# A nanobody against the molybdenum cofactor biosynthesis protein MoaE

The target was MoaE from Chloroflexota, possibly a single domain of it: MVETRREDFCVDEIIKKMKSPKSGALSIYLGTVREFPEGVGLEFEESSRAAQILGEIRERAIDRFEVEDVAIIHRVGFLGISENIVLVAVSAAHRESAFSACKSIIDDIKDLHKSWGREVWKQKST

The starting nanobody, numbered sequentially like the target, was: DVQLQASGGGSVQAGGSLRLSCVASQNGVDFYFVGWYRQVPGSQRERVALIYDKTSLYAGSVEGRFTISRDNAKNSIYLQMNNLKPEDSAVYYCRAKADGDYWGQGTQVTVSS

Modelled complex:
Amino acid sequence: MVETRREDFCVDEIIKKMKSPKSGALSIYLGTVREFPEGVGLEFEESSRAAQILGEIRERAIDRFEVEDVAIIHRVGFLGISENIVLVAVSAAHRESAFSACKSIIDDIKDLHKSWGREVWKQKST
Amino acid sequence: DVQLQASGGGSVQAGGSLRLSCVASQNGVDFYFVGWYRQVPGSQRERVALIYDKTSLYAGSVEGRFTISRDNAKNSIYLQMNNLKPEDSAVYYCRAKADGDYWGQGTQVTVSS
């Protein structure tokens, strides 16, 4: 599952959907907005291209790792300090595959963020 | 060991065009990620454009003016830059990822008003 949306997501609901009899491990990454000097948050504009890349990141991870399922949920719009940005969830038979796939997905998403997201700053003084 | 060689920079008047090229030293490397970045002295590198697998994404400041492309047969990555502005002046770096993460040496672009 890959989704972009403006509203926050419920981690618990995603975890419940991803449980399966074949999976013995569920790896989860929750990205949140960290504070930075003079900043008020991050902005991710709605982008069909960015959503396509998230789907391709998911498919590449499924092709490369022994995993059962991958979910990526990414928010769009303005996100303030401490707000959720993205959830990555990976289910697999064993923890090694779940961790390895999750890390690979996160690394690719961070590269995507730097072309897609922008920092929003406090109003400048001149 | 893969090396990326960037070229095509230069000086141009505002409104002009340039095409940057980046050639990989080894044939047959399947890069899943390619990108162009730029840096002004004293600032962090800014991501300008990328291709992940089949999909391109652009920074908002260059969307509609710049086009990233690649030619796998020539092991080359391109950035077509149209309607250049003085704020586009920077050193431009290519990047490619496969098993490793490779960077070109940079090529200077200077846009005068």
């Amino acid at each position: 599952m890959v989704e972009t949306r403006r509203e926050d997501f419920c981690v618990d609901e995603i975890i419940k959907k991803m449980k399966s009899p074949k999976s013995g491990a569920l790896s989860i990454y929750l990205g949140t907005v960290r504070e930075f000097p003079e900043g008020v948050g991050l902005e991710f504009e709605e982008s069909s291209r960015a959503a396509q890349i998230l789907g391709e990141i998911r498919e590449r991870a499924i092709d490369r790792f022994e995993v059962e399922d991958v979910a990526i949920i990414h928010r769009v719009g303005f996100l303030g300090i401490s707000e959720n940005i993205v959830l990555v969830a990976v289910s697999a038979a064993h923890r090694e595959s779940a961790f390895s796939a999750c890390k690979s997905i996160i690394d690719d998403i961070k590269d995507l963020h730097k072309s897609w997201g922008r920092e929003v700053w406090k109003q400048k003084s001149t | 060991d893969v090396q990326l060689q960037a070229s095509g920079g230069g000086s141009v008047q505002a409104g002009g065009s340039l095409r940057l090229s980046c050639v990989a030293s080894q044939n047959g490397v399947d890069f899943y990620f390619v990108g162009w970045y730029r840096q002004v002295p004293g600032s962090q590198r800014e991501r300008v454009a990328l291709i992940y697998d089949k999909t391109s994404l652009y920074a908002g400041s260059v969307e509609g003016r710049f086009t990233i492309s690649r030619d796998n047969a020539k092991n080359s990555i391109y950035l077509q830059m149209n309607n250049l502005k003085p704020e586009d002046s920077a050193v431009y770096y290519c990047r490619a990822k496969a098993d490793g993460d490779y960077w070109g040496q940079g090529t200077q672009v200077t846009v005068s008003s």

All structures and binding effects described here were inferred by computation, not observed in experiments.

## CDR2 and CDR1 against the target helices

The first replacement, Leu57Gly in the nanobody's CDR2, was computed to be strongly unfavorable relative to the starting design, the initial baseline. The leucine had rested on target Ile53, Ser115 and Trp116, and without it no reliable complex was predicted. Glycine probably left this largely hydrophobic patch uncovered.

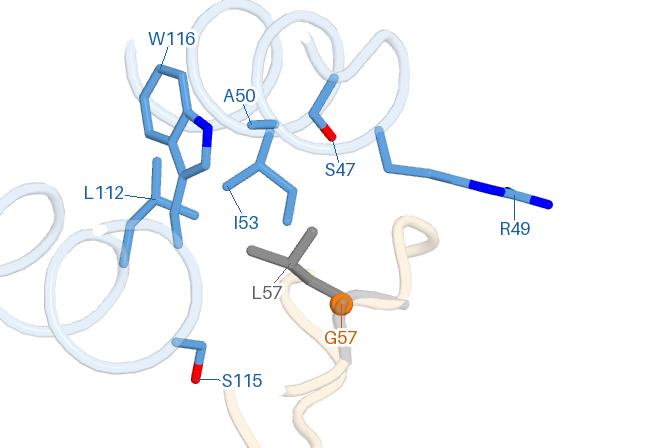
Leu57Gly overlaid on the earlier pose near target Ile53, Ser115 and Trp116, with the old side chain gray, the new residue orange and target residues blue. These views use one predicted model apiece and draw its polar contacts as dashes; a bond that most other predictions lack is treated as absent in the text.

Ser56Trp, next door, also came out as strongly unfavorable in the calculation. The serine had only grazed target Arg49, so lost contacts could hardly explain why the variant's placement became uncertain. Perhaps the bulky indole did not fit.

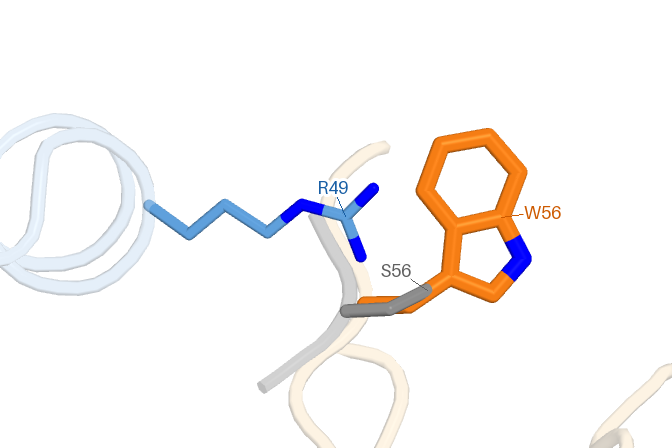
Ser56Trp beside target Arg49.

In CDR1, Tyr32Glu was computed to be highly unfavorable. The tyrosine had lain against target Arg60, and the variant had no dependable binding mode. An acid might seem a natural partner for arginine, but target Asp108 was also nearby and may have repelled it.

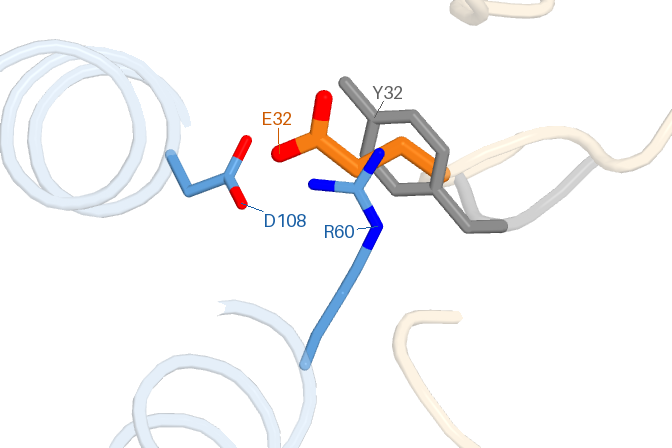
Tyr32Glu overlaid on the earlier pose, with target Arg60 and Asp108.

For Tyr52His in CDR2, the computed effect was strongly unfavorable. Tyr52 had packed against target Ile53, Glu56 and Ile57, and both touched and hydrogen-bonded to Asp108. The variant could not be placed convincingly, suggesting that the smaller ring could not cover the isoleucines and still reach the aspartate.

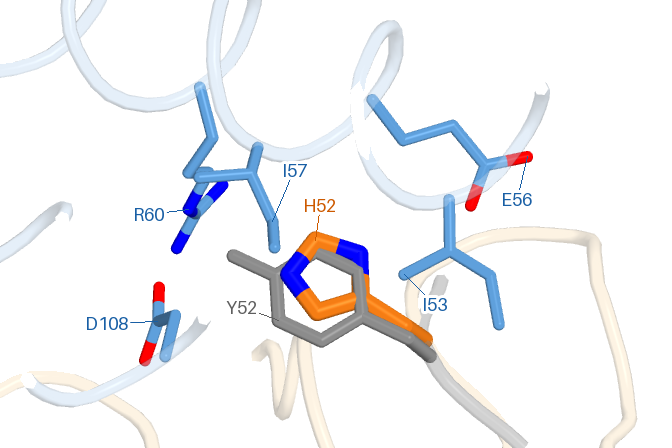
Tyr52His among target Ile53, Glu56, Ile57 and Asp108.

Tyr32Asp was likewise predicted to be very unfavorable. The ring's contact with target Arg60 gave way to an ill-defined complex. With both acids behaving alike, negative charge seemed a likelier culprit than side-chain length.

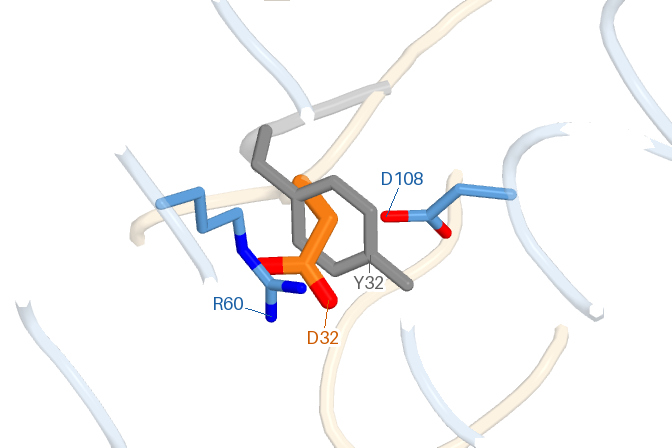
Tyr32Asp overlaid on the earlier pose, with target Arg60 and Asp108.

The calculation rated Leu57Tyr strongly unfavorable, with no trustworthy pose. The leucine's niche by target Ile53, Ser115 and Trp116 apparently suited a rigid, hydroxyl-bearing ring no better than it had suited glycine.

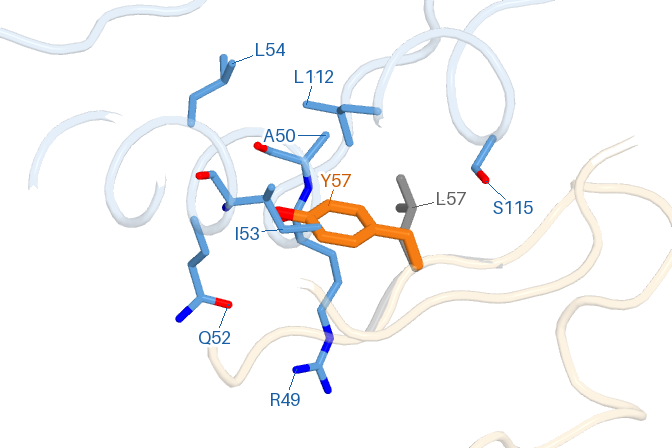
Leu57Tyr overlaid on the earlier pose near target Ile53, Leu112 and Ser115.

Tyr52Val was computed to be heavily unfavorable, and again the docking was unresolved. Valine was hydrophobic, but it lacked the tyrosine's reach across the target isoleucines and its hydroxyl for Asp108. The starting design remained the baseline.

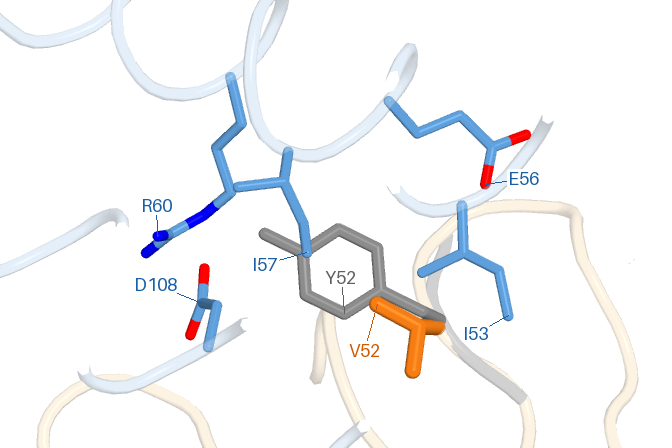
Tyr52Val near target Ile53, Ile57 and Asp108.

## Around target Asp111, Glu56 and Arg60

Arg95His in CDR3 was computed to be favorable and became the baseline. The arginine had formed a salt bridge with target Asp111, whereas the histidine made no persistent target contact. Elsewhere, binder Asp30 paired with target Arg60, binder Tyr32 and Phe33 settled against Asp108, and framework Arg47 left target Lys114. Any benefit was presumably indirect, perhaps a reseating of CDR1, with binder Lys97 still available to pair with Asp111.

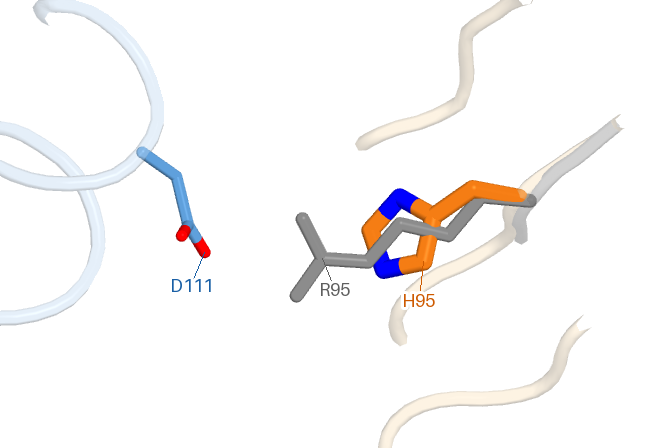
Arg95His and target Asp111.

Asp53Met in CDR2 was also favorable by computation and was carried forward alongside His95. The aspartate had pressed against target Glu56, putting like charges together. Methionine kept that packing without the charge and extended to target Arg60, probably lying along the aliphatic stems of both residues. Binder Arg47 gained a salt bridge to Asp111 and the backbone of binder Lys54 hydrogen-bonded to Glu56, although the recent contacts of Asp30 with Arg60 and Phe33 with Asp108 disappeared.

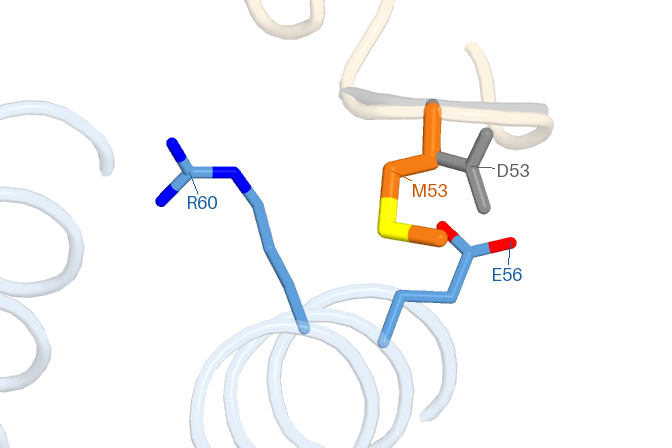
Asp53Met beside target Glu56 and Arg60.

Tyr32Asn was computed to be about neutral, leaving the baseline unchanged. Like tyrosine, asparagine touched target Arg60 and hydrogen-bonded to Asp108, though it no longer packed against the latter. Binder Lys97 lost its salt bridges to Asp108 and Asp111, while Asp30 regained Arg60 and Phe33 met target Asp108 and Leu112. Tolerance of this amide suggested that the acids, tested on an earlier baseline, had suffered from their charge more than from losing the ring.

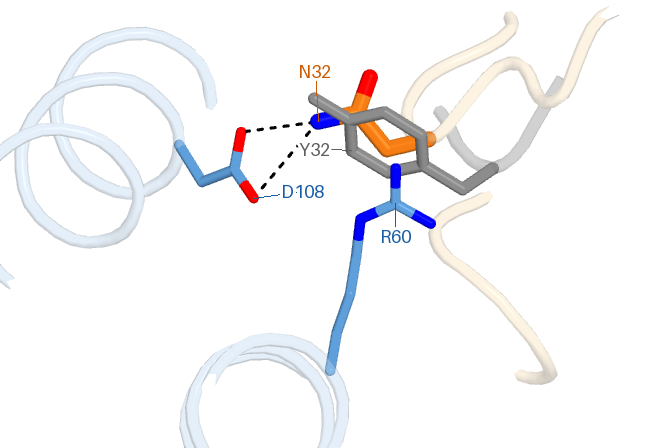
Tyr32Asn with target Arg60 and Asp108.

## CDR2 along the Arg49 to Arg60 helix

The modelled effect of Thr55Asn was strongly unfavorable. Threonine had packed on target Arg49 and Ile53 and hydrogen-bonded to Glu56. Asparagine kept the hydrogen bond and Ile53, but traded Arg49 for Gln52 and Glu56. Binder Leu57 slid from Ile53 toward Trp116, and Arg47 lost its bonds to target Asp111 and Ser115. New packing by binder Phe33 and Leu50 evidently did not compensate. Threonine's branched shape may have held the loop in register.

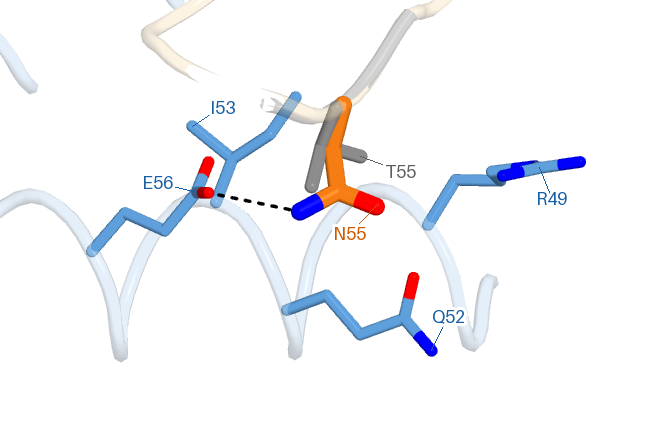
Thr55Asn against target Arg49, Gln52, Ile53 and Glu56.

Met53His was computed to be sharply unfavorable. Histidine still touched target Glu56 but not Arg60. The Lys54 backbone bond to Glu56 and the Arg47 salt bridge to Asp111 both vanished, although Phe33 regained Asp108. Removing the original negative charge was apparently not enough, and methionine's flexible, nonpolar reach probably mattered too.

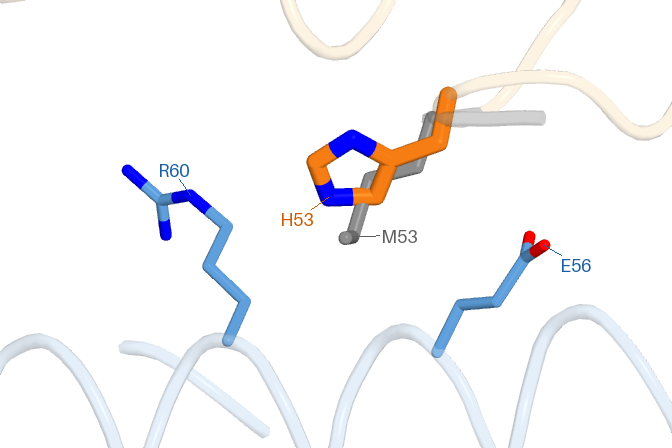
Met53His beside target Glu56 and Arg60.

With Leu57Met the computed change was favorable, and the baseline now held it together with Met53 and His95. By this stage the leucine had been touching target Arg49, Ile53 and Ser115. Methionine gave up Ser115, kept the others, and reached Ala50, Leu112 and Trp116. An unbranched, pliable chain seemed to fill this hydrophobic recess between the helices in a way that glycine, leucine and tyrosine could not.

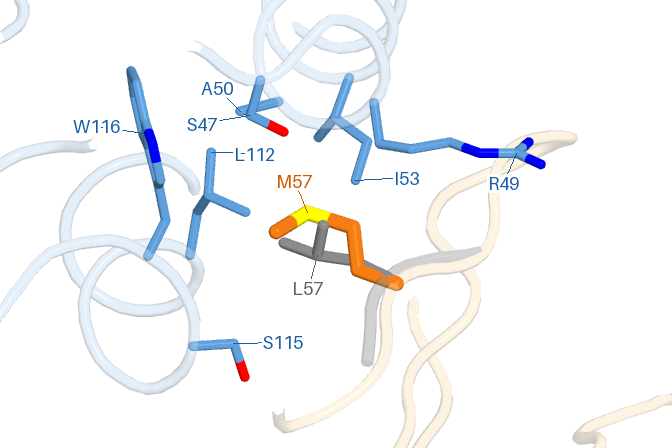
Leu57Met among target Arg49, Ala50, Ile53, Leu112 and Trp116.

## The Asp108 region and the CDR2 edge

Tyr32His made no appreciable computed difference and was not retained. Histidine preserved the packing on target Arg60 and the hydrogen bond to Asp108, and exchanged packing on Asp108 for a hydrogen bond to Arg60. Binder Phe33 also reached target Leu112, and Lys97 bonded to the backbone of target Asp107. Once more, an uncharged hydrogen-bonding side chain appeared sufficient here.

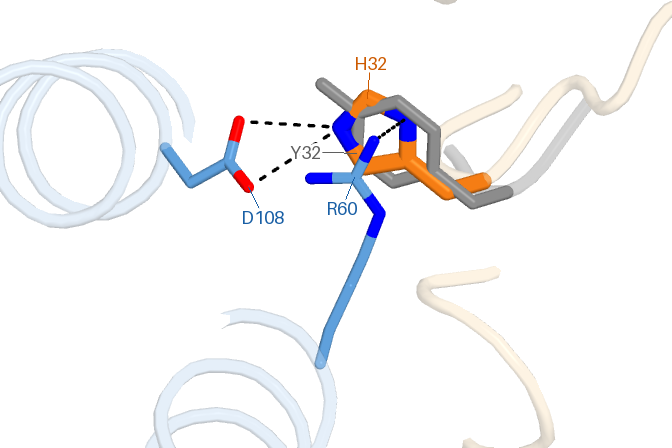
Tyr32His with target Arg60 and Asp108.

In CDR3, Lys97Arg was computed to be essentially neutral, so lysine stayed. Both residues formed salt bridges with target Asp108 and Asp111. Arginine added packing on Asp111 and a hydrogen bond to the Asp107 backbone, while binder Asp99 paired with target Arg64 and Phe33 touched Asp108. These extras brought no predicted gain, suggesting that positive charge was what counted.

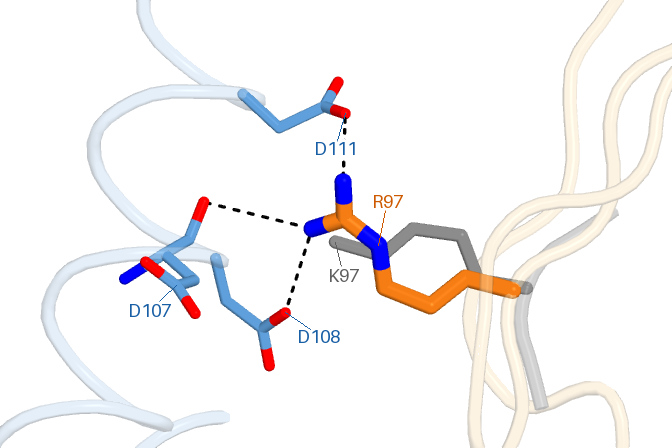
Lys97Arg facing target Asp107, Asp108 and Asp111.

Tyr52Arg proved strongly unfavorable in the prediction. The tyrosine's packing and its hydrogen bond to target Asp108 were replaced by no credible binding arrangement. Target Glu56 and Asp108 might have welcomed a cation, but a charged group was probably a poor cover for Ile53 and Ile57.

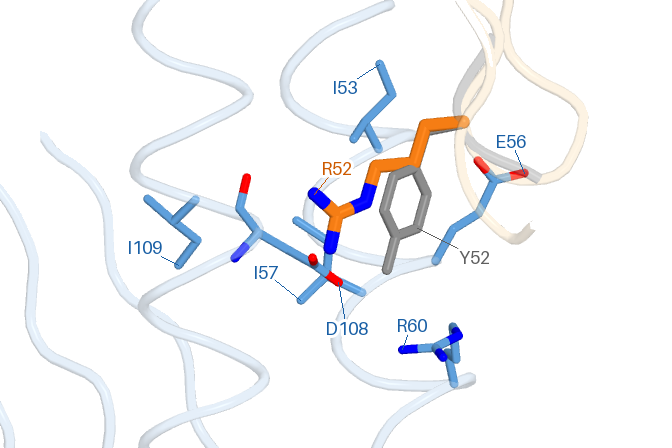
Tyr52Arg overlaid on the earlier pose near target Ile53, Glu56, Ile57 and Asp108.

Ser56Thr was computed to be roughly neutral and was not adopted. Threonine, like serine, merely brushed target Arg49, and neighboring binder Met57 lost its contact with Ala50. This peripheral position seemed to accept a small increase in size, though not tryptophan.

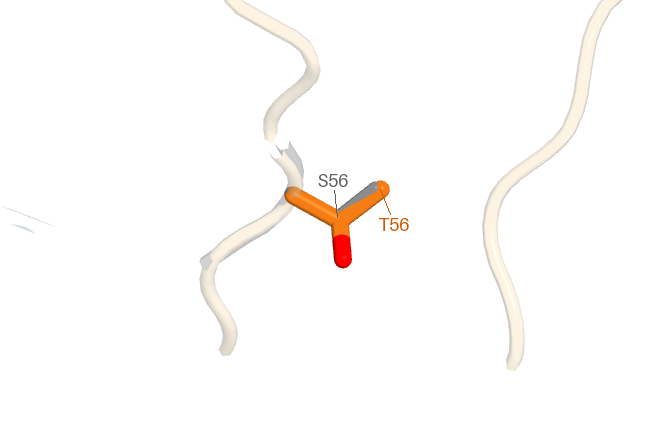
Ser56Thr, with no target residue close enough to be drawn.

## The assembled interface

The best design combined Asp53Met, Leu57Met and Arg95His. It was computed to be far more favorable than the start, with a confidently predicted interface.

Its sequence was: DVQLQASGGGSVQAGGSLRLSCVASQNGVDFYFVGWYRQVPGSQRERVALIYMKTSMYAGSVEGRFTISRDNAKNSIYLQMNNLKPEDSAVYYCHAKADGDYWGQGTQVTVSS

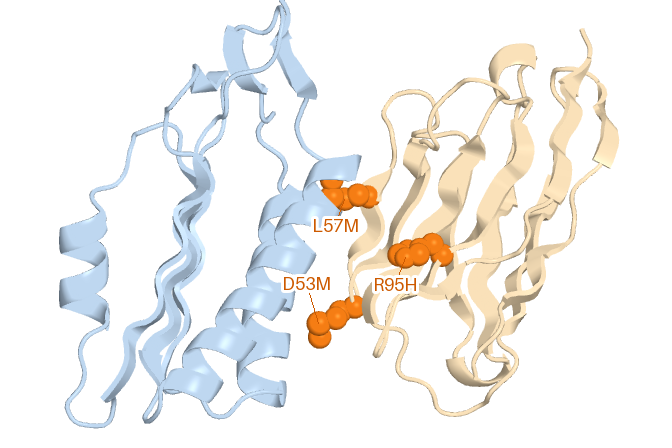
The final complex, with the target pale blue, the nanobody pale orange and the side chains that differ from the start shown as orange spheres.

The predictions favored a binder whose CDR2 covered the hydrophobic surface between the target's helices. Binder position 52 called for tyrosine, spanning target Ile53 and Ile57 while hydrogen-bonding to Asp108. Flexible, nonpolar methionine was preferred at position 57, in the recess lined by target Ala50, Ile53, Leu112 and Trp116, and at position 53, across Glu56 and Arg60. Threonine at 55 supplied compact packing and a hydrogen bond to Glu56.

Around that core, the models favored an uncharged hydrogen-bonding residue at binder position 32 and a small one at 56. Target Asp108 and Asp111 were met by lysine or arginine at 97, with framework Arg47 also engaging Asp111, while position 95 did better as histidine despite losing its salt bridge. The predictions argued against acids at 32 or 53, histidine at 53, asparagine at 55, tryptophan at 56, glycine or tyrosine at 57, and every replacement tried for Tyr52.